The target is the SCP2 domain-containing protein from Neobacillus massiliamazoniensis.

Target sequence: MDEAVQTFINELKGREDLLQLVTNTEFQLSFFCGNQIFRMAFQNGDVFLLYEEDELLMNNKISGKQKELEELLEGKETLRSLMRKKQLMVSAPFRTILLLESIFYLTKASGSLREII

Starting minibinder: MSELERLFEEAFEEYRENEEEEEEEEEEEEEESIYSALKSLFLEQVKNNPGLSKESVKAMIKIYISFYKDLQ

Here is the predicted structure of the unmutated complex.
Amino acid sequence: MDEAVQTFINELKGREDLLQLVTNTEFQLSFFCGNQIFRMAFQNGDVFLLYEEDELLMNNKISGKQKELEELLEGKETLRSLMRKKQLMVSAPFRTILLLESIFYLTKASGSLREII
Amino acid sequence: MSELERLFEEAFEEYRENEEEEEEEEEEEEEESIYSALKSLFLEQVKNNPGLSKESVKAMIKIYISFYKDLQ
């Protein structure tokens, strides 16, 4: 889980085009995986890990088992597909879900998943 | 109309033409409201991002169509 999260962040940081999608958005995204919590912050067109909850950022949540969360972060499954199968639970505004779906898909689309759409 | 708007509208027209069942007028009004909201969100999210490739923009439109299906 830790490696998948760090790898995804590193790849997204290299996608300046995709980071423009979050330039005017400030929020955190918490992944709940059993007893572990991983927090990403999206601020000022950047993405990075938080080691503590940020009280000033709107918190969005994705909960699931390690396998499903890794499939999302590795681009093996889309966020929408995992939500429809009830393999992940998401707590976020709809506009944020559309943004996250786009980010998760496009970060990996040039890599291994050219066939999802 | 802008190129982004044209691509979005053309993709949705193709989707609607491939629907198998007839639509009711009341459902058509509700679908128009959902369509307008999704189009507005799409344009807002991508209009200031000239770095996106056309392939990426088209992928985003397909994502929006998928969520449109979910909302019907």

Every structure and effect described here is a prediction, and none rests on a binding measurement.

## Round 1: position 49

What happens when the binder's asparagine 49 changes to threonine? This loop residue hydrogen-bonds to the backbone of the target's Asp17 and rests against Gln20.

The variant comes out ahead in the prediction and becomes the running best. Thr49 gives up the hydrogen bond but touches both Gln20 and Leu21, while the binder's Leu52 settles against the target's Leu18 and Leu21. Threonine's methyl group probably suits this partly nonpolar patch.

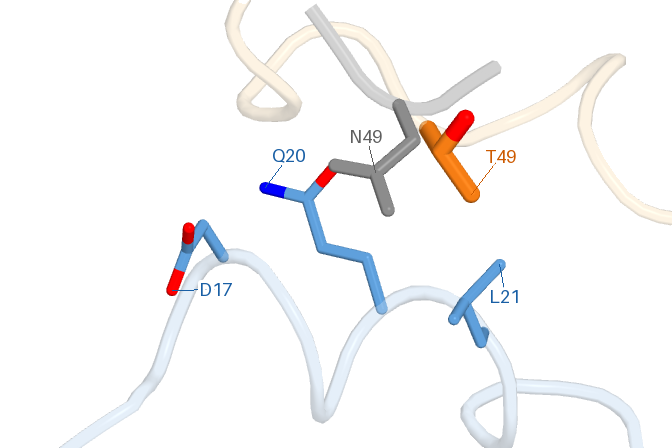
Asparagine 49 to threonine beside the target's Asp17, Gln20 and Leu21, with the old side chain gray, the new one orange and target residues blue. Throughout, dashed lines are the polar contacts of just the one model drawn; the description keeps to bonds found in a majority of the models.

## Round 2: position 52

What does leucine 52 to glutamine do? The loop leucine lies against the target's Asp17, Leu18 and Leu21.

Predicted binding is much weaker. Gln52 hydrogen-bonds to the Asp17 backbone and keeps Leu21, but loses Leu18. A polar amide seems a poor replacement for nonpolar packing here.

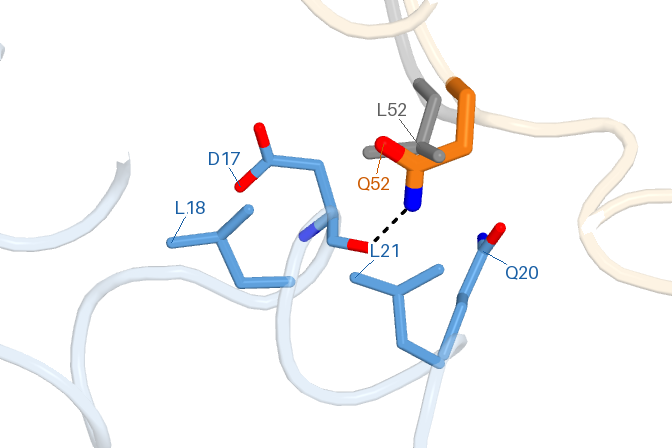
Leucine 52 to glutamine, with the target's Asp17, Leu18, Gln20 and Leu21.

## Round 3: positions 55, 59 and 66

How do glutamate 55 to leucine, alanine 59 to aspartate and serine 66 to aspartate fare together? All lie in the binder's third helix. Glu55 forms a salt bridge with the target's Arg114, Ala59 grazes Tyr105 and Leu106, and Ser66 touches Arg80 with a backbone hydrogen bond.

The prediction hardly moves, so the running best stays. Leu55 has no steady partner, Asp59 leans on Tyr105 and Leu106, and Asp66 meets Arg80 without the hydrogen bond. Gains and losses may cancel, or each may matter little.

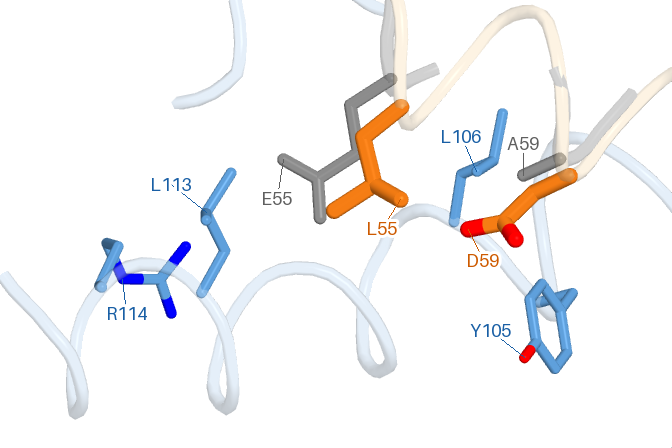
Alanine 59 to aspartate and glutamate 55 to leucine, with the target's Tyr105, Leu106, Leu113 and Arg114.

## Round 4: positions 38, 45 and 60

What follows from leucine 38 to phenylalanine, glutamine 45 to glutamate and methionine 60 to arginine? Leu38 touches the target's Phe94, Gln45 contacts Leu99 and hydrogen-bonds to the Arg95 backbone, and Met60 nestles among Leu21, Ser102 and Leu106.

By the model, this variant is far less likely to bind, and it cannot be placed reliably on the target. Burying arginine's charge between leucines is a plausible cause, though the other substitutions may contribute.

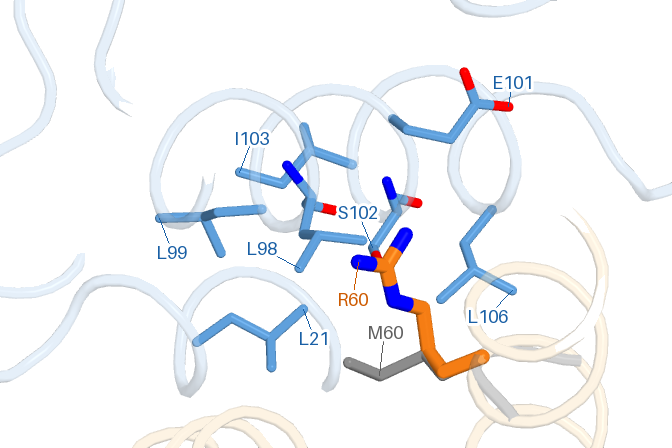
Methionine 60 to arginine, laid onto the earlier design's pose near the target's Leu21, Ser102 and Leu106.

## Round 5: positions 55, 64 and 66

What about glutamate 55 to threonine, tyrosine 64 to valine and serine 66 to glutamate? The original residues meet the target's Arg114, Leu98 and Arg80, respectively.

The variant draws roughly level in the prediction and is not kept. Thr55 loses the Arg114 salt bridge, Glu66 forms one with Arg80, and the smaller Val64 still reaches Leu98. These positions appear fairly tolerant.

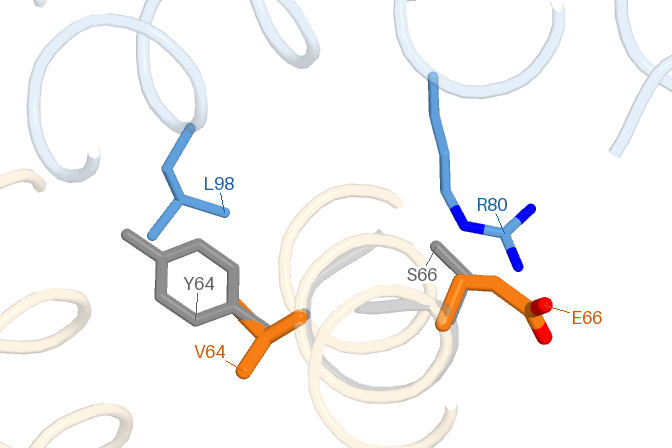
Serine 66 to glutamate and tyrosine 64 to valine, with the target's Arg80 and Leu98.

## Round 6: positions 49, 57 and 60

How does the binder respond to threonine 49 to asparagine, valine 57 to alanine and methionine 60 to leucine? Thr49 touches the target's Gln20 and Leu21, Val57 has no steady partner, and Met60 contacts Leu21, Ser102 and Leu106.

It falls far behind in the prediction. Asn49 hydrogen-bonds to the backbone of Gln20 and Leu21, but Leu60 only brushes methionine's partners. Undoing round 1 probably explains part of the drop, and leucine's shorter reach may add to it.

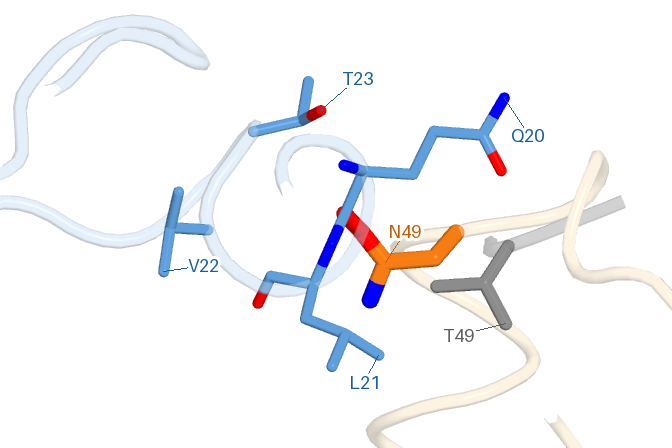
Threonine 49 to asparagine, with the target's Gln20, Leu21, Val22 and Thr23.

## Round 7: position 51

What comes of glycine 51 to lysine? This loop glycine makes a backbone hydrogen bond with the target's Gln20.

The substitution is predicted to boost binding and joins the running best. Lys51 keeps that bond, lies along Asp17 and Gln20, and forms a salt bridge with Glu16. The binder's Pro50 also meets Gln20. The gain plausibly comes from covering this acidic stretch with a compatible side chain.

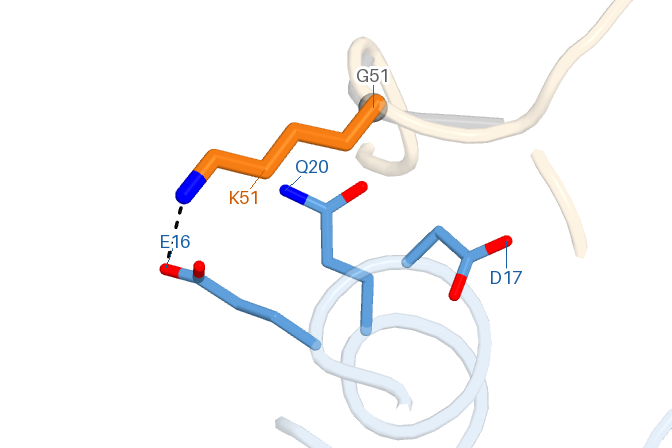
Glycine 51 to lysine, with the target's Glu16, Asp17 and Gln20.

## Round 8: positions 51, 56 and 60

Where do lysine 51 to glycine, serine 56 to leucine and methionine 60 to leucine lead? Lys51 engages the target's Glu16, Asp17 and Gln20, Ser56 touches Leu106, and Met60 spans Leu21, Ser102 and Leu106.

Predicted binding is weaker. Gly51 and Leu56 only skim the target, and Leu60 holds Leu21 alone. Reversing round 7 could be enough to explain this, so the other substitutions cannot be judged separately.

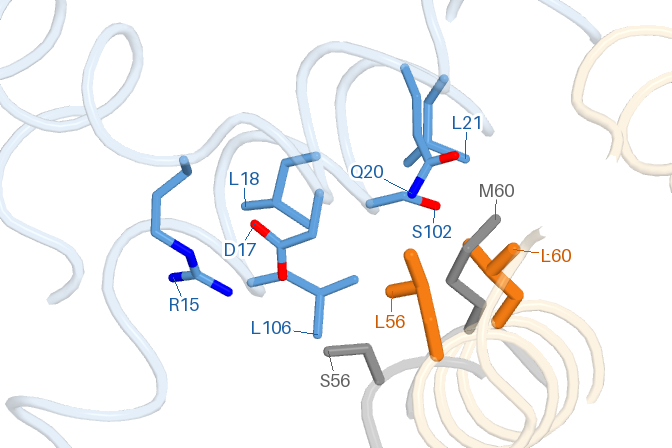
Methionine 60 to leucine and serine 56 to leucine, with target residues including Asp17, Leu18, Leu21, Ser102 and Leu106.

## Round 9: position 41

What is the effect of leucine 41 to glutamate? From the binder's second helix, Leu41 presses on the target's Phe94 and Arg95.

The change is predicted to diminish binding sharply. Glu41 touches Arg95 without forming a salt bridge and loses Phe94, while the binder's Gln45 loses its bond to the Arg95 backbone. Covering the aromatic ring apparently matters more than offering the arginine an opposite charge.

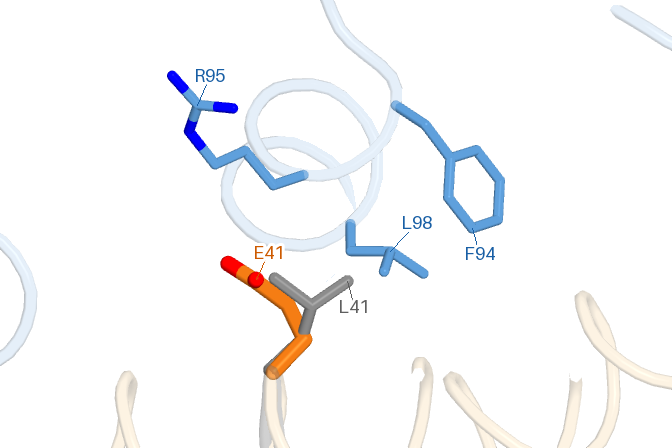
Leucine 41 to glutamate, with the target's Phe94, Arg95 and Leu98.

## Round 10: position 51

How does lysine 51 to asparagine compare? The lysine pairs with the target's Glu16 and lies against Asp17 and Gln20.

Asparagine comes out behind in the prediction. It retains only Gln20, and the neighbouring Pro50 and Leu52 lose contact with the target's Gln20 and Asp17, respectively. A looser fit across the loop is the likely cost.

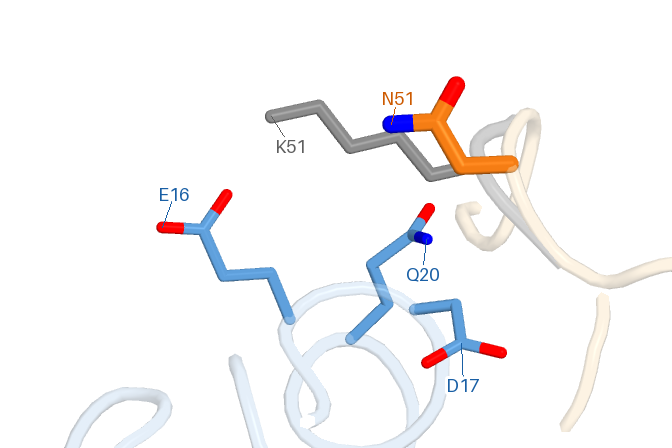
Lysine 51 to asparagine, with the target's Glu16, Asp17 and Gln20.

## Round 11: positions 20, 45 and 67

What do glutamate 20 to glycine, glutamine 45 to methionine and phenylalanine 67 to tyrosine do together? The binder's Glu20 has no steady target contact. Gln45 bonds to the target's Arg95 backbone and touches Leu99, and Phe67 sits among Arg80, Phe94, Ile97, Leu98 and Glu101.

Predicted binding is stronger, and all three enter the running best. Met45 trades the hydrogen bond for packing against both Leu98 and Leu99. Tyr67 keeps the ring's contacts and adds a hydrogen bond to Glu101, while Gly20 stays clear of the target. Either interface change could help, but their shares are unknown.

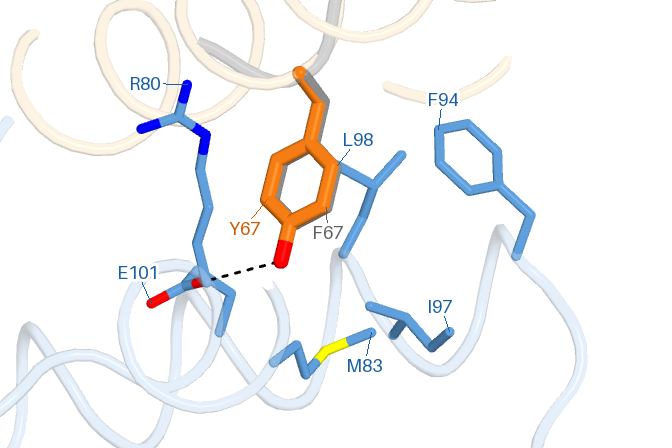
Phenylalanine 67 to tyrosine, with the target's Arg80, Met83, Phe94, Ile97, Leu98 and Glu101.

## Round 12: positions 49, 51 and 55

What happens with threonine 49 to aspartate, lysine 51 to glutamate and glutamate 55 to leucine? Thr49 rests on the target's Gln20 and Leu21, Lys51 meets Glu16, Asp17 and Gln20, and Glu55 now has no steady partner.

The variant is much less likely to bind, by the model, which finds no dependable placement for it. Leu55 was tolerated in round 3's combination, so suspicion falls on the new acids, which the target's Glu16 and Asp17 could repel.

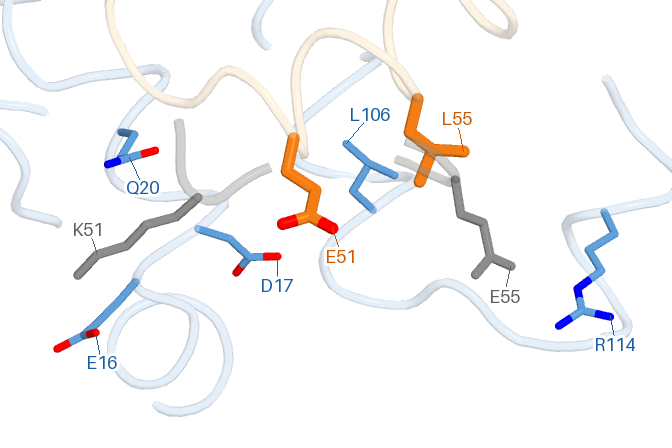
Lysine 51 to glutamate and glutamate 55 to leucine, laid onto the earlier design's pose near the target's Glu16, Asp17, Gln20, Leu106 and Arg114.

## Round 13: position 63

What does isoleucine 63 to lysine bring? This third-helix residue fits against the target's Glu101, Ser102 and Tyr105.

Predicted binding is far weaker, and the arrangement of the complex becomes uncertain. Despite the nearby glutamate, the site probably needs compact nonpolar bulk, which a long charged side chain supplies poorly.

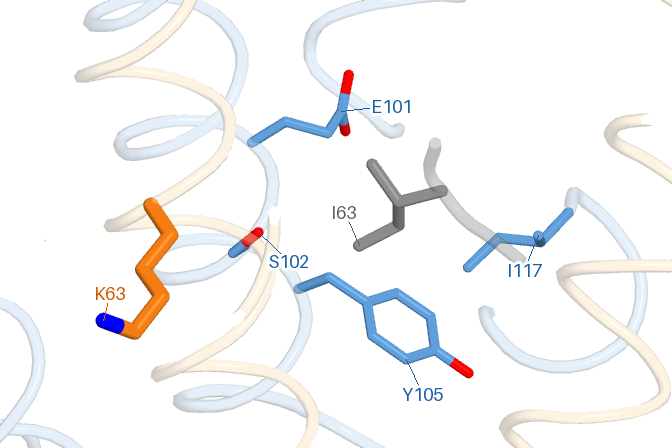
Isoleucine 63 to lysine, laid onto the earlier design's pose near the target's Glu101, Ser102, Tyr105 and Ile117.

## Round 14: positions 38, 50 and 70

How do leucine 38 to methionine, proline 50 to histidine and aspartate 70 to phenylalanine perform? Leu38 touches the target's Phe94, Pro50 touches Gln20, and Asp70 forms salt bridges with Arg80 and Arg84.

Together they are predicted to diminish binding. Met38 reaches Leu98 as well as Phe94, and His50 hydrogen-bonds to Gln20, but Phe70 merely leans on Arg84. The lost salt bridges may be responsible, as may the loss of proline's rigidity.

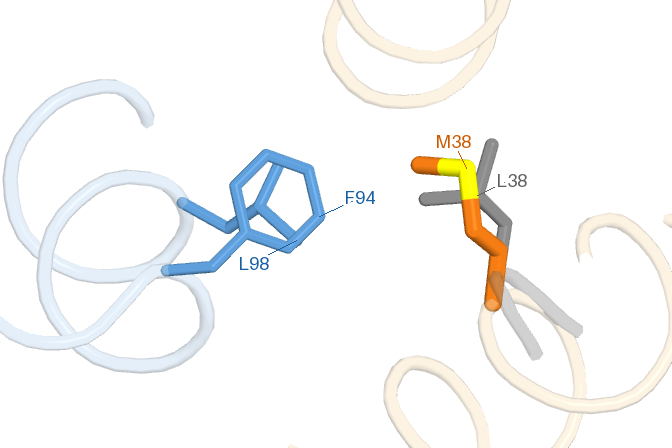
Leucine 38 to methionine, with the target's Phe94 and Leu98.

## Round 15: position 48

What changes with asparagine 48 to tyrosine? This loop residue makes only glancing contact with the target's Gln20 and Asn24.

Predicted binding is essentially unchanged, and the running best stands. Tyrosine is just as loosely engaged, suggesting that this position lies at the fringe of the interface.

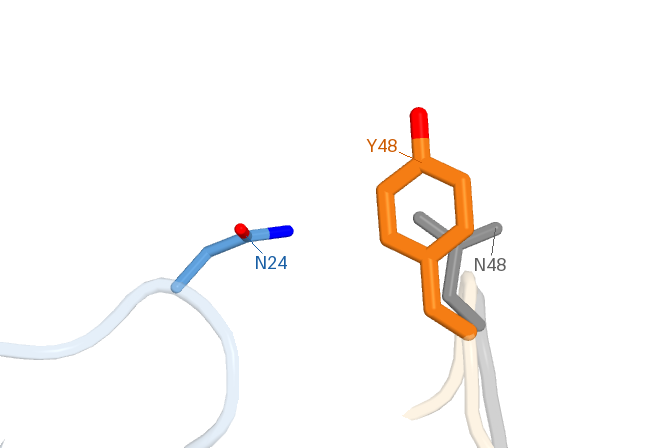
Asparagine 48 to tyrosine, with the target's Asn24.

## Round 16: positions 41, 48 and 52

What results from leucine 41 to arginine, asparagine 48 to valine and leucine 52 to proline? Leu41 covers the target's Phe94 and Arg95, Asn48 skims Gln20 and Asn24, and Leu52 touches Asp17 and Leu21.

The variant lands far behind in the prediction, with no trustworthy bound arrangement. Replacing either leucine alone was costly in rounds 2 and 9, making these the likelier causes. Arg41 might also repel the target's Arg95.

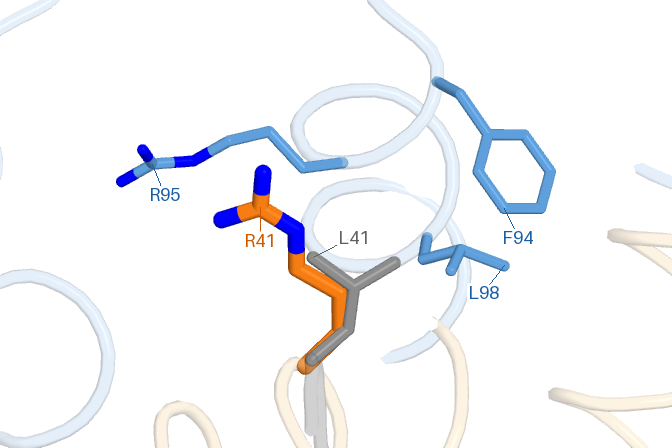
Leucine 41 to arginine, with the target's Phe94, Arg95 and Leu98.

## Round 17: position 51

How does lysine 51 to serine turn out? The lysine runs along the target's Glu16, Asp17 and Gln20, with a salt bridge to Glu16.

The two are about even in the prediction, and lysine stays. Ser51 lacks the salt bridge but touches Asp17 and hydrogen-bonds to Gln20 through both backbone and side chain. The charge therefore looks dispensable. Lysine and serine share the Asp17 contact that glycine and asparagine lack, which may explain the pattern.

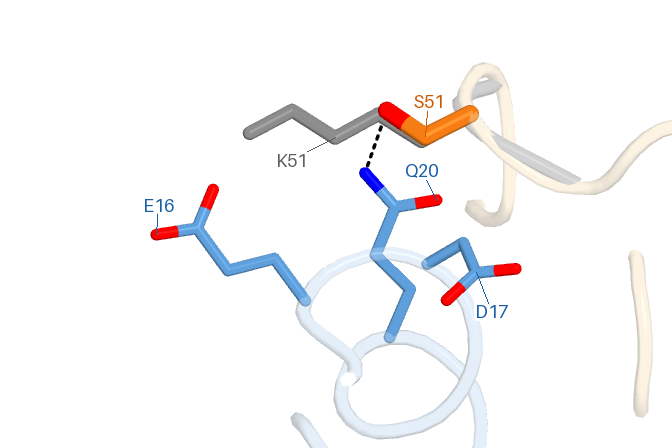
Lysine 51 to serine, with the target's Glu16, Asp17 and Gln20.

## The resulting design

The best design overall comes from round 11. It carries glutamate 20 to glycine, glutamine 45 to methionine, asparagine 49 to threonine, glycine 51 to lysine and phenylalanine 67 to tyrosine. Its predicted binding is far stronger than the starting design's, and its interface is modelled with confidence.

Final sequence: MSELERLFEEAFEEYRENEGEEEEEEEEEEEESIYSALKSLFLEMVKNTPKLSKESVKAMIKIYISYYKDLQ

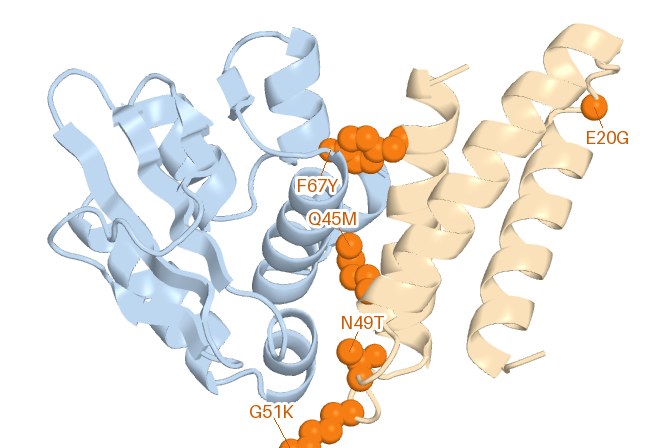
The whole final complex, with the target pale blue, the binder pale orange and side chains that differ from the start as orange spheres.

## What this target wants

The predictions favor a nonpolar core on the binder: Leu41 against the target's Phe94, Leu52 against Leu21, and Ile63 against Ser102 and Tyr105. With evidence only from combined substitutions, they also favor Met60 between the target's Leu21 and Leu106, Met45 over Leu98 and Leu99, Tyr67 bonded to Glu101, and Asp70 facing Arg80 and Arg84.

In the binder's loop, they favor threonine at 49 and lysine or serine at 51, beside the target's Asp17 and Gln20. Binder positions 48, 55, 59, 64 and 66 appear more forgiving.

The predictions argue against polar or charged replacements for the core leucines and isoleucine, even with an opposite charge nearby, and probably against acids facing the target's Glu16 and Asp17. A new hydrogen bond is not expected to make up for lost nonpolar packing.